# Mutating a minibinder against a cyanobacterial protein

The target is a lactate/malate dehydrogenase C-terminal domain-containing protein from Cyanophyceae.

Target sequence: MKVAPQVTALQAQAAANVFLSDILGDRFTADQAKISATNDVWEVPVILTYPLIGSVGQVGEILVSKTSEVVVSHTPIEEMKQSGQSLYEAHRDEIQAAFS

Starting binder sequence: SEEFIKKLVKSLSKREKRHLKKFARDILNDMSPEFGKIQLESLSKVLKGELKEKLLEILKKKFEEVERKGGKEAERIKEEIREILEEVLEELRQ

Predicted complex (target, then binder):
Amino acid sequence: MKVAPQVTALQAQAAANVFLSDILGDRFTADQAKISATNDVWEVPVILTYPLIGSVGQVGEILVSKTSEVVVSHTPIEEMKQSGQSLYEAHRDEIQAAFS
Amino acid sequence: SEEFIKKLVKSLSKREKRHLKKFARDILNDMSPEFGKIQLESLSKVLKGELKEKLLEILKKKFEEVERKGGKEAERIKEEIREILEEVLEELRQ
């Protein structure tokens, strides 16, 4: 007898992307989901990306249930926005050079 | 075609437009089939309806071909994807 299939890493990443598109905006995207051995969740990193550069860093994470495919927790939205601003400032020269 | 994209964009809710816009920009930054599959899965959770599912299926088939063929042919198919997504973004500006 088999238990129903659990949420895959791809499904968790996709669910996190829907959340990000609803709440945060263009530069924030989900990275590859990681399993937490102590919890029944996927840990999905949230990264800040720019054209021609790719990722400039992680700003937080989203936790997605392995059984229901819903976001159960996330880094506070304000903290991810502030971390994103800090990463932009730290990489400003690189970002501006890519446009020059 | 251009007429198909116009009809599709007119049918989108505000939420659907936001998600499609982000999807198009994200794919234009990374056209790998692995990333494309993830982004299409996300978009399929939001875009519902006949025209919208047709767009998703067209893009899904193109990413499958990119993965399968490789080389010069994969680059040609990526250019086709780019053209579709740039038309989508242009229509969304209207």

All structures and outcomes here are computed rather than measured, so read every effect on binding as a prediction.

## 1. S42V

Would the S42V mutant outcompete the starting design for the target?

Prediction: No, it would plausibly lose by a wide margin. Ser42, in the binder's third helix, rests against Ala14 in a target helix and hydrogen-bonds to its backbone. With valine, the binder has no reliably modeled position on the target. Valine both removes the hydroxyl and adds a branch close to the backbone, so crowding is one possible cause.

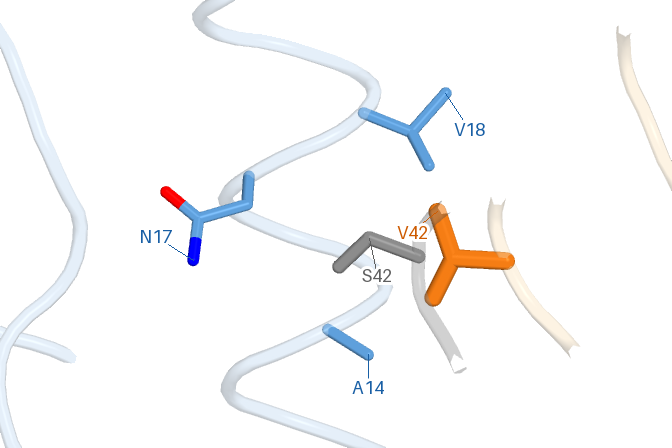
S42V is shown with the old side chain in gray, the new one in orange, and target Ala14, Asn17 and Val18 in blue. The close-ups each come from a single predicted structure, whose polar contacts are dashed; some don't hold up in repeat predictions, and the text doesn't count them.

## 2. K22M

Might the K22M mutant be expected to bind the target more poorly?

Prediction: Yes, much poorer binding is expected. From the binder's second helix, Lys22 lies against target Ser21 and Asp26 and donates a hydrogen bond to the backbone of target Phe28, in a strand. The mutant cannot be placed with confidence. Methionine has similar reach but no charged amino group, which suggests that lysine's tip matters.

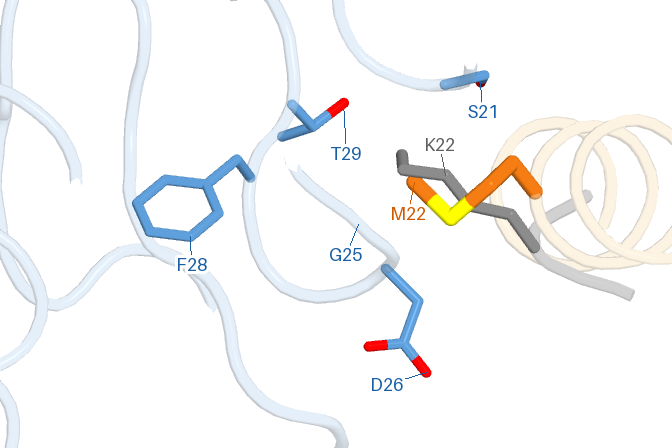
K22M is shown with target Ser21, Gly25, Asp26, Phe28 and Thr29.

## 3. R15H

Does R15H help or hurt?

Prediction: It hurts badly. Arg15, in the binder's second helix, forms a salt bridge with Asp22 on the target helix. Histidine is shorter and mostly uncharged, so it probably cannot keep that pairing, although the mutant's model is too uncertain to show this.

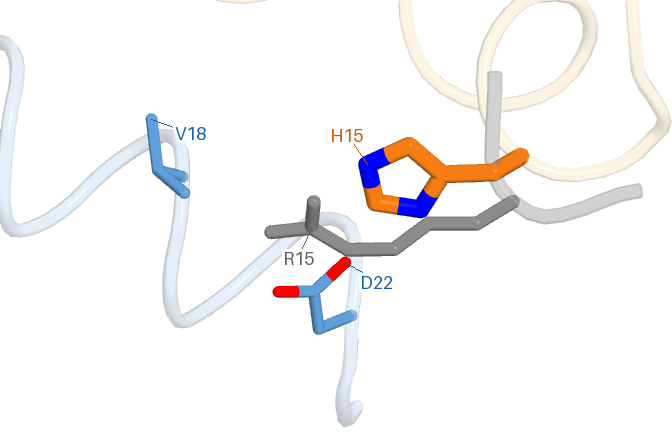
R15H is shown with target Val18 and Asp22.

## 4. Q39L

Would the Q39L mutant outcompete the best design so far, still the starting sequence?

Prediction: No, it would plausibly fall far behind. Gln39, in the binder's third helix, only grazes target Asn17, and the leucine mutant yields no dependable complex. Leucine may be a poor neighbor for a polar amide, but so faint a contact does not explain so large a loss.

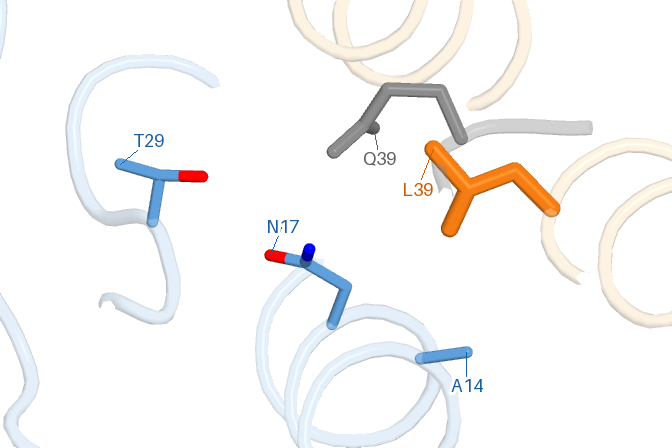
Q39L is shown with target Ala14, Asn17 and Thr29.

## 5. H19R

Might H19R be expected to weaken binding?

Prediction: Yes, binding should be much weaker. His19, in the binder's second helix, sits against target Val18 and Ser21 and hydrogen-bonds to target Asp22. Arginine could in principle pair with that aspartate, yet no convincing arrangement emerges. Its long, charged side chain may fit poorly so close to the target helix.

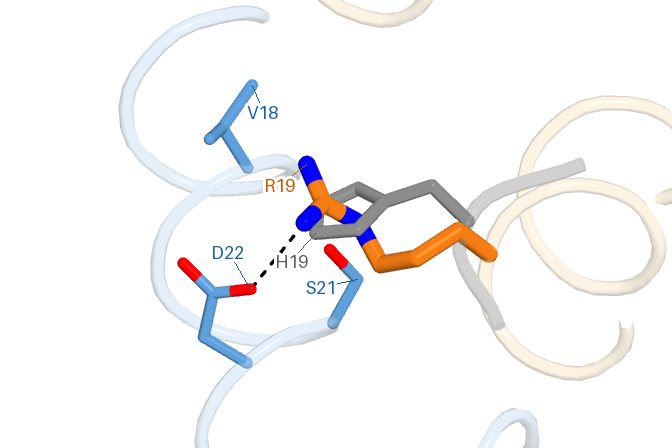
H19R is shown with target Val18, Ser21 and Asp22.

## 6. N29S

Does N29S help or hurt?

Prediction: It hurts. Asn29, in the binder's second helix, leans on Pro51 in a target loop. The shorter serine may fail to reach the proline, though the mutant's placement is too doubtful to tell.

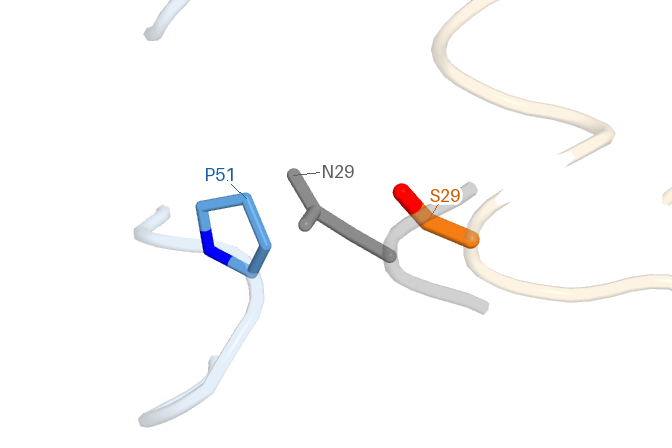
N29S is shown with target Pro51.

## 7. Q39T

Would the Q39T mutant beat the best design so far in a contest for the target?

Prediction: No, it would plausibly lose. Binder Gln39 brushes target Asn17, while threonine's contacts cannot be assigned with confidence. Threonine is polar but short and branched, so polarity alone seems insufficient to replace glutamine.

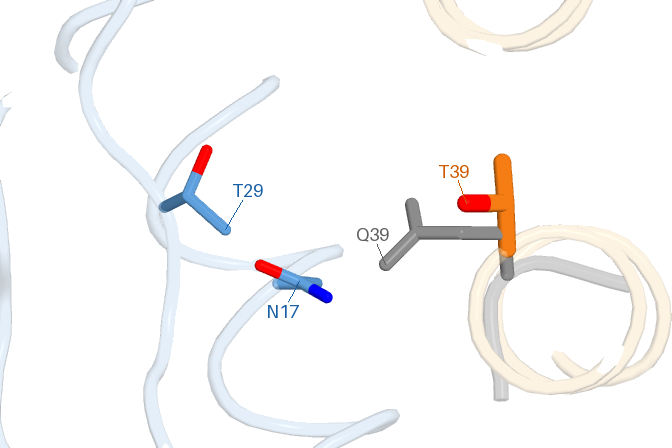
Q39T is shown with target Asn17 and Thr29.

## 8. R25K

Might the R25K mutant be expected to bind more poorly?

Prediction: No; binding should be similar. Arg25, in the binder's second helix, makes a salt bridge with Asp26 in a target loop. Lysine keeps the positive charge but hardly reaches the aspartate, suggesting that this bridge contributes little. The mutation is not carried forward.

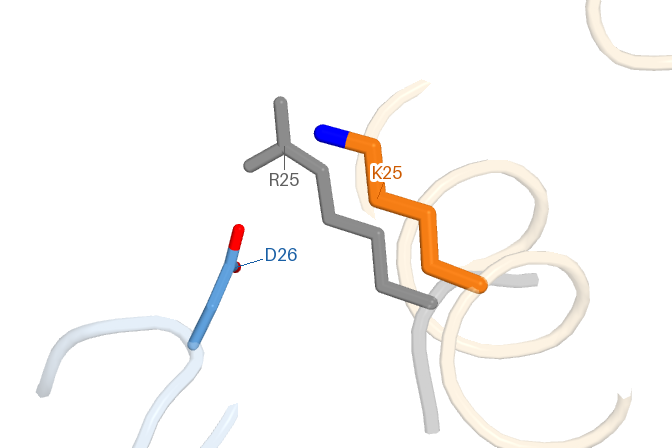
R25K is shown with target Asp26.

## 9. Q39S

Does Q39S help or hurt?

Prediction: It hurts a great deal. The light contact between binder Gln39 and target Asn17 gives way to a complex with no trustworthy geometry. Leucine, threonine and serine all fall short, so glutamine's combination of length and an amide may matter, although the starting contacts do not show why.

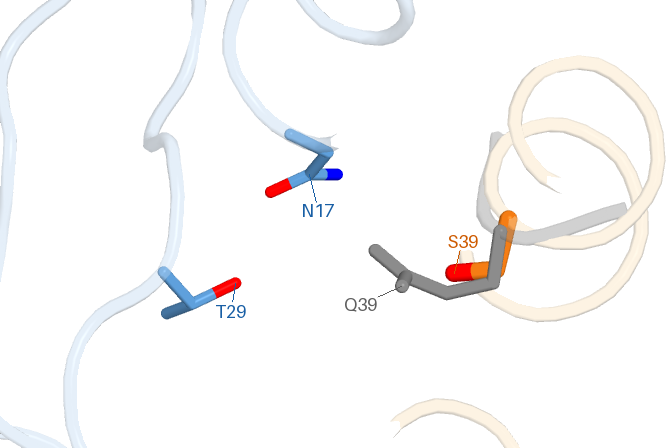
The Q39S mutant is laid onto the earlier design's pose, with target Asn17 and Thr29 drawn.

## 10. H19V

Would the H19V mutant outcompete the best design so far?

Prediction: No, it would plausibly be the weaker binder. Binder His19 touches target Val18 and Ser21 and hydrogen-bonds to target Asp22, whereas the mutant's docking is unresolved. Valine's side chain cannot form hydrogen bonds. Together with H19R, this hints that the position prefers a polar residue of moderate size.

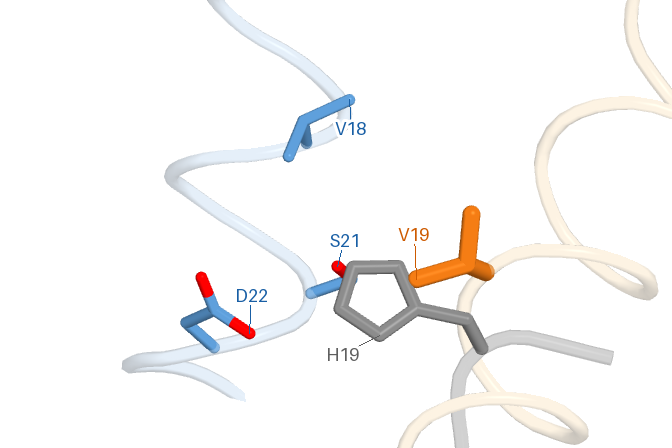
H19V is shown with target Val18, Ser21 and Asp22.

## 11. R15W

Might poorer binding be expected of the R15W mutant?

Prediction: Yes, far poorer binding is expected. Tryptophan cannot reproduce the salt bridge from binder Arg15 to target Asp22, and no clear binding mode appears. Both histidine and the larger tryptophan fare badly, which points to a need for positive charge on a long, flexible side chain.

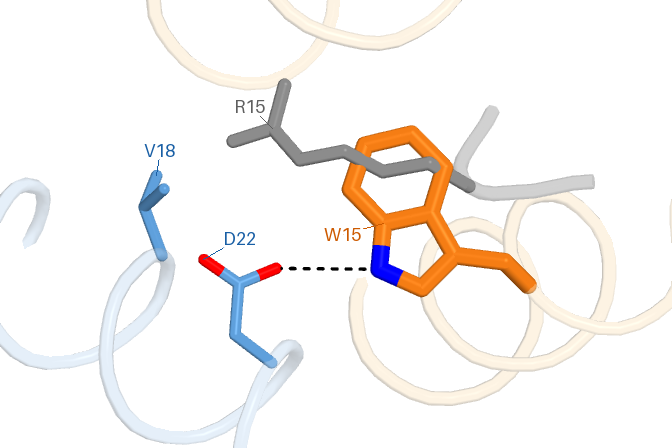
R15W is shown with target Val18 and Asp22.

## 12. S42A

Does S42A help or hurt?

Prediction: It helps. Alanine gives up serine's hydrogen bond to the backbone of target Ala14 and only skims target Ala14 and Val18. The binder also shifts. Its Lys21 now lies against target Asp26 and forms a salt bridge with it, and its His19 settles against target Asp22. Binder Asn29, Ile38 and Glu41 lose their contacts with target Pro51, Gln13 and Leu10, respectively.

Since the hydroxyl appears dispensable, valine's problem was probably its bulk or branching. Alanine is small and favors helices, which may let the two proteins sit together more comfortably. S42A is carried forward in the best design so far.

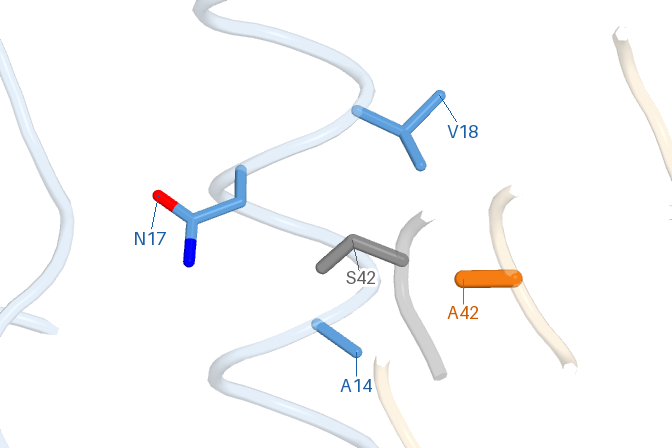
S42A is shown with target Ala14, Asn17 and Val18.

## 13. L43Y

Would a mutant that adds L43Y outcompete the S42A design?

Prediction: Yes, plausibly by a wide margin. Leu43, in the binder's third helix, has no lasting contact with the target. Tyrosine lies across Asn17, Val18 and Ser21 of the target helix and hydrogen-bonds to the Asn17 backbone. A broad ring with a polar tip seems well suited to this partly polar, partly hydrophobic patch.

Elsewhere, binder Asp26, Ala42 and Val46 gain packing against target Asn17, Ala14 and Val18, respectively. Binder Arg18 loses its hydrogen bond to the backbone of target Ser21, while binder His19 and Lys22 cease to pack against target Val18 and Asn17. The best design so far now carries S42A and L43Y.

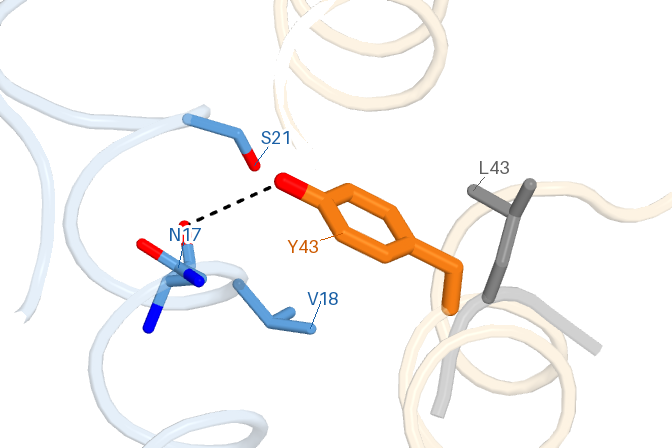
L43Y is shown with target Asn17, Val18 and Ser21.

## 14. Y43I

Might the Y43I mutant be expected to bind more poorly than the best design so far?

Prediction: Yes, a large drop is expected. Isoleucine keeps none of tyrosine's steady contacts with target Asn17, Val18 and Ser21. Binder Asp26 and Val46 also lose their packing, and the earlier contacts of binder Arg18, His19 and Lys22 return. Neither leucine nor isoleucine engages the target, so hydrophobicity alone is apparently not enough. Tyr43 stays.

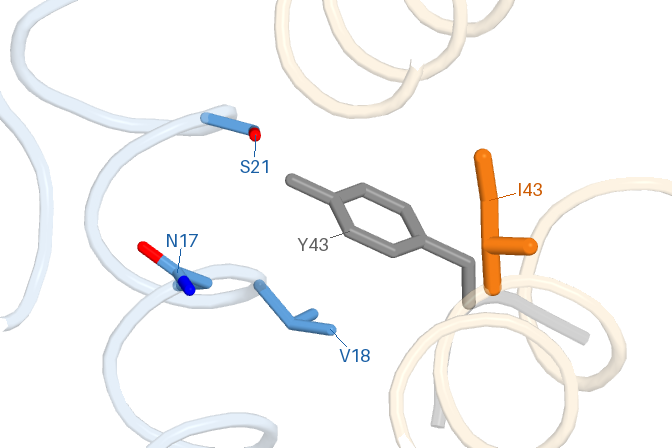
Y43I is shown with target Asn17, Val18 and Ser21.

## 15. D26Y

Does D26Y, in the binder's second helix, help or hurt?

Prediction: It hurts severely. Binder Asp26 simply rests against target Asn17. Tyrosine touches target Asn17 and Thr29 and hydrogen-bonds to Asn17 and the backbone of target Phe28. Binder Arg18 and Lys22 gain hydrogen bonds to the target backbone at Ser21 and Gly25, and binder Tyr43 gains one to Ser21.

However, target Asn17 loses its hydrogen bond with binder Lys22 and its packing with binder Tyr43. The new ring may disturb a better arrangement there, but the contacts alone do not account for the size of the loss. The binder keeps Asp26.

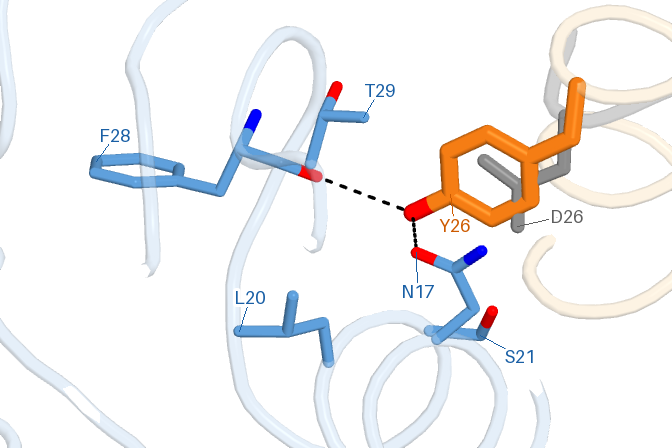
D26Y is shown with target Asn17, Leu20, Ser21, Phe28 and Thr29.

## 16. H19N

Would the H19N mutant outcompete the best design so far?

Prediction: Plausibly not; they look evenly matched. Binder His19 sits against target Ser21 and Asp22 and hydrogen-bonds to the latter. Asparagine trades these contacts for a hydrogen bond to the Ser21 backbone. This fits a preference for a compact polar residue, although arginine and valine were tried in the starting design, before the binder shifted. His19 is retained.

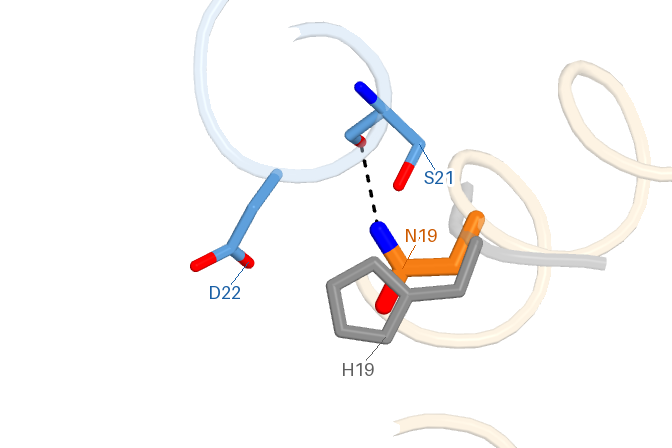
H19N is shown with target Ser21 and Asp22.

## 17. R25Y

Might R25Y be expected to weaken binding?

Prediction: No; binding should be about the same. Binder Arg25 touches target Asp26 and forms a salt bridge with it, but also lies near the positive charge of target Arg27. Tyrosine still touches the aspartate while removing both the attraction and the repulsion, which may roughly cancel. As with lysine, the bridge seems dispensable. The mutation is not kept.

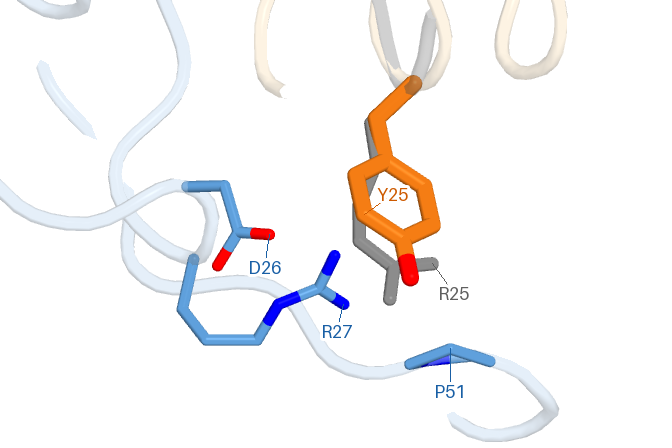
R25Y is shown with target Asp26, Arg27 and Pro51.

## What this target wants from a binder

The best design overall carries S42A and L43Y. Its interface is modeled with confidence, and it is predicted to bind far better than the starting design.

Final binder sequence: SEEFIKKLVKSLSKREKRHLKKFARDILNDMSPEFGKIQLEAYSKVLKGELKEKLLEILKKKFEEVERKGGKEAERIKEEIREILEEVLEELRQ

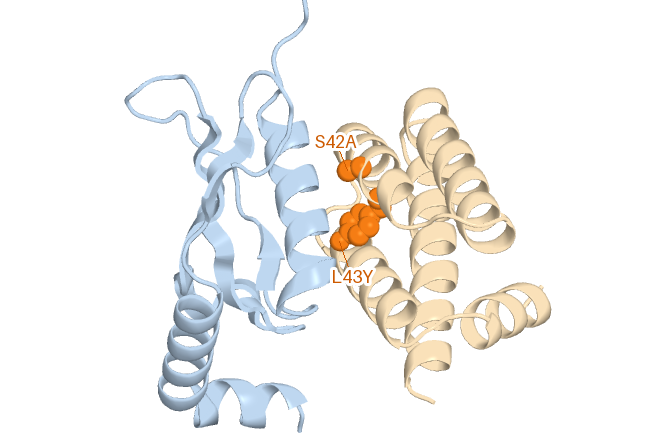
The final complex is shown with the target in pale blue, the binder in pale orange, and the side chains changed by S42A and L43Y as orange spheres.

The predictions favor a binder whose third helix fits closely against the target helix, with a small alanine at position 42 facing target Ala14 and a tyrosine at 43 spanning target Asn17, Val18 and Ser21. They also favor glutamine at 39, which hydrogen-bonds to target Asn17 in the final model. Binder Glu34, Phe35 and Ile38 cover the area around target Leu10, and binder Val46 meets target Val18, though none of these was mutated.

In the binder's second helix, the predictions favor long, positive side chains at 15 and 22: arginine to pair with target Asp22, and lysine to hydrogen-bond to target Asn17 and the Phe28 backbone. Histidine or asparagine suits position 19, and position 25 tolerates lysine or tyrosine. Asparagine is preferred to serine at 29 in the starting design, though its target contact later disappears.

The changes the predictions warn against are valine at 42, aliphatic residues at 43, shorter replacements for glutamine at 39, loss of charge at 15 or 22, arginine or valine at 19, and tyrosine at 26, where extra contacts come with much weaker predicted binding.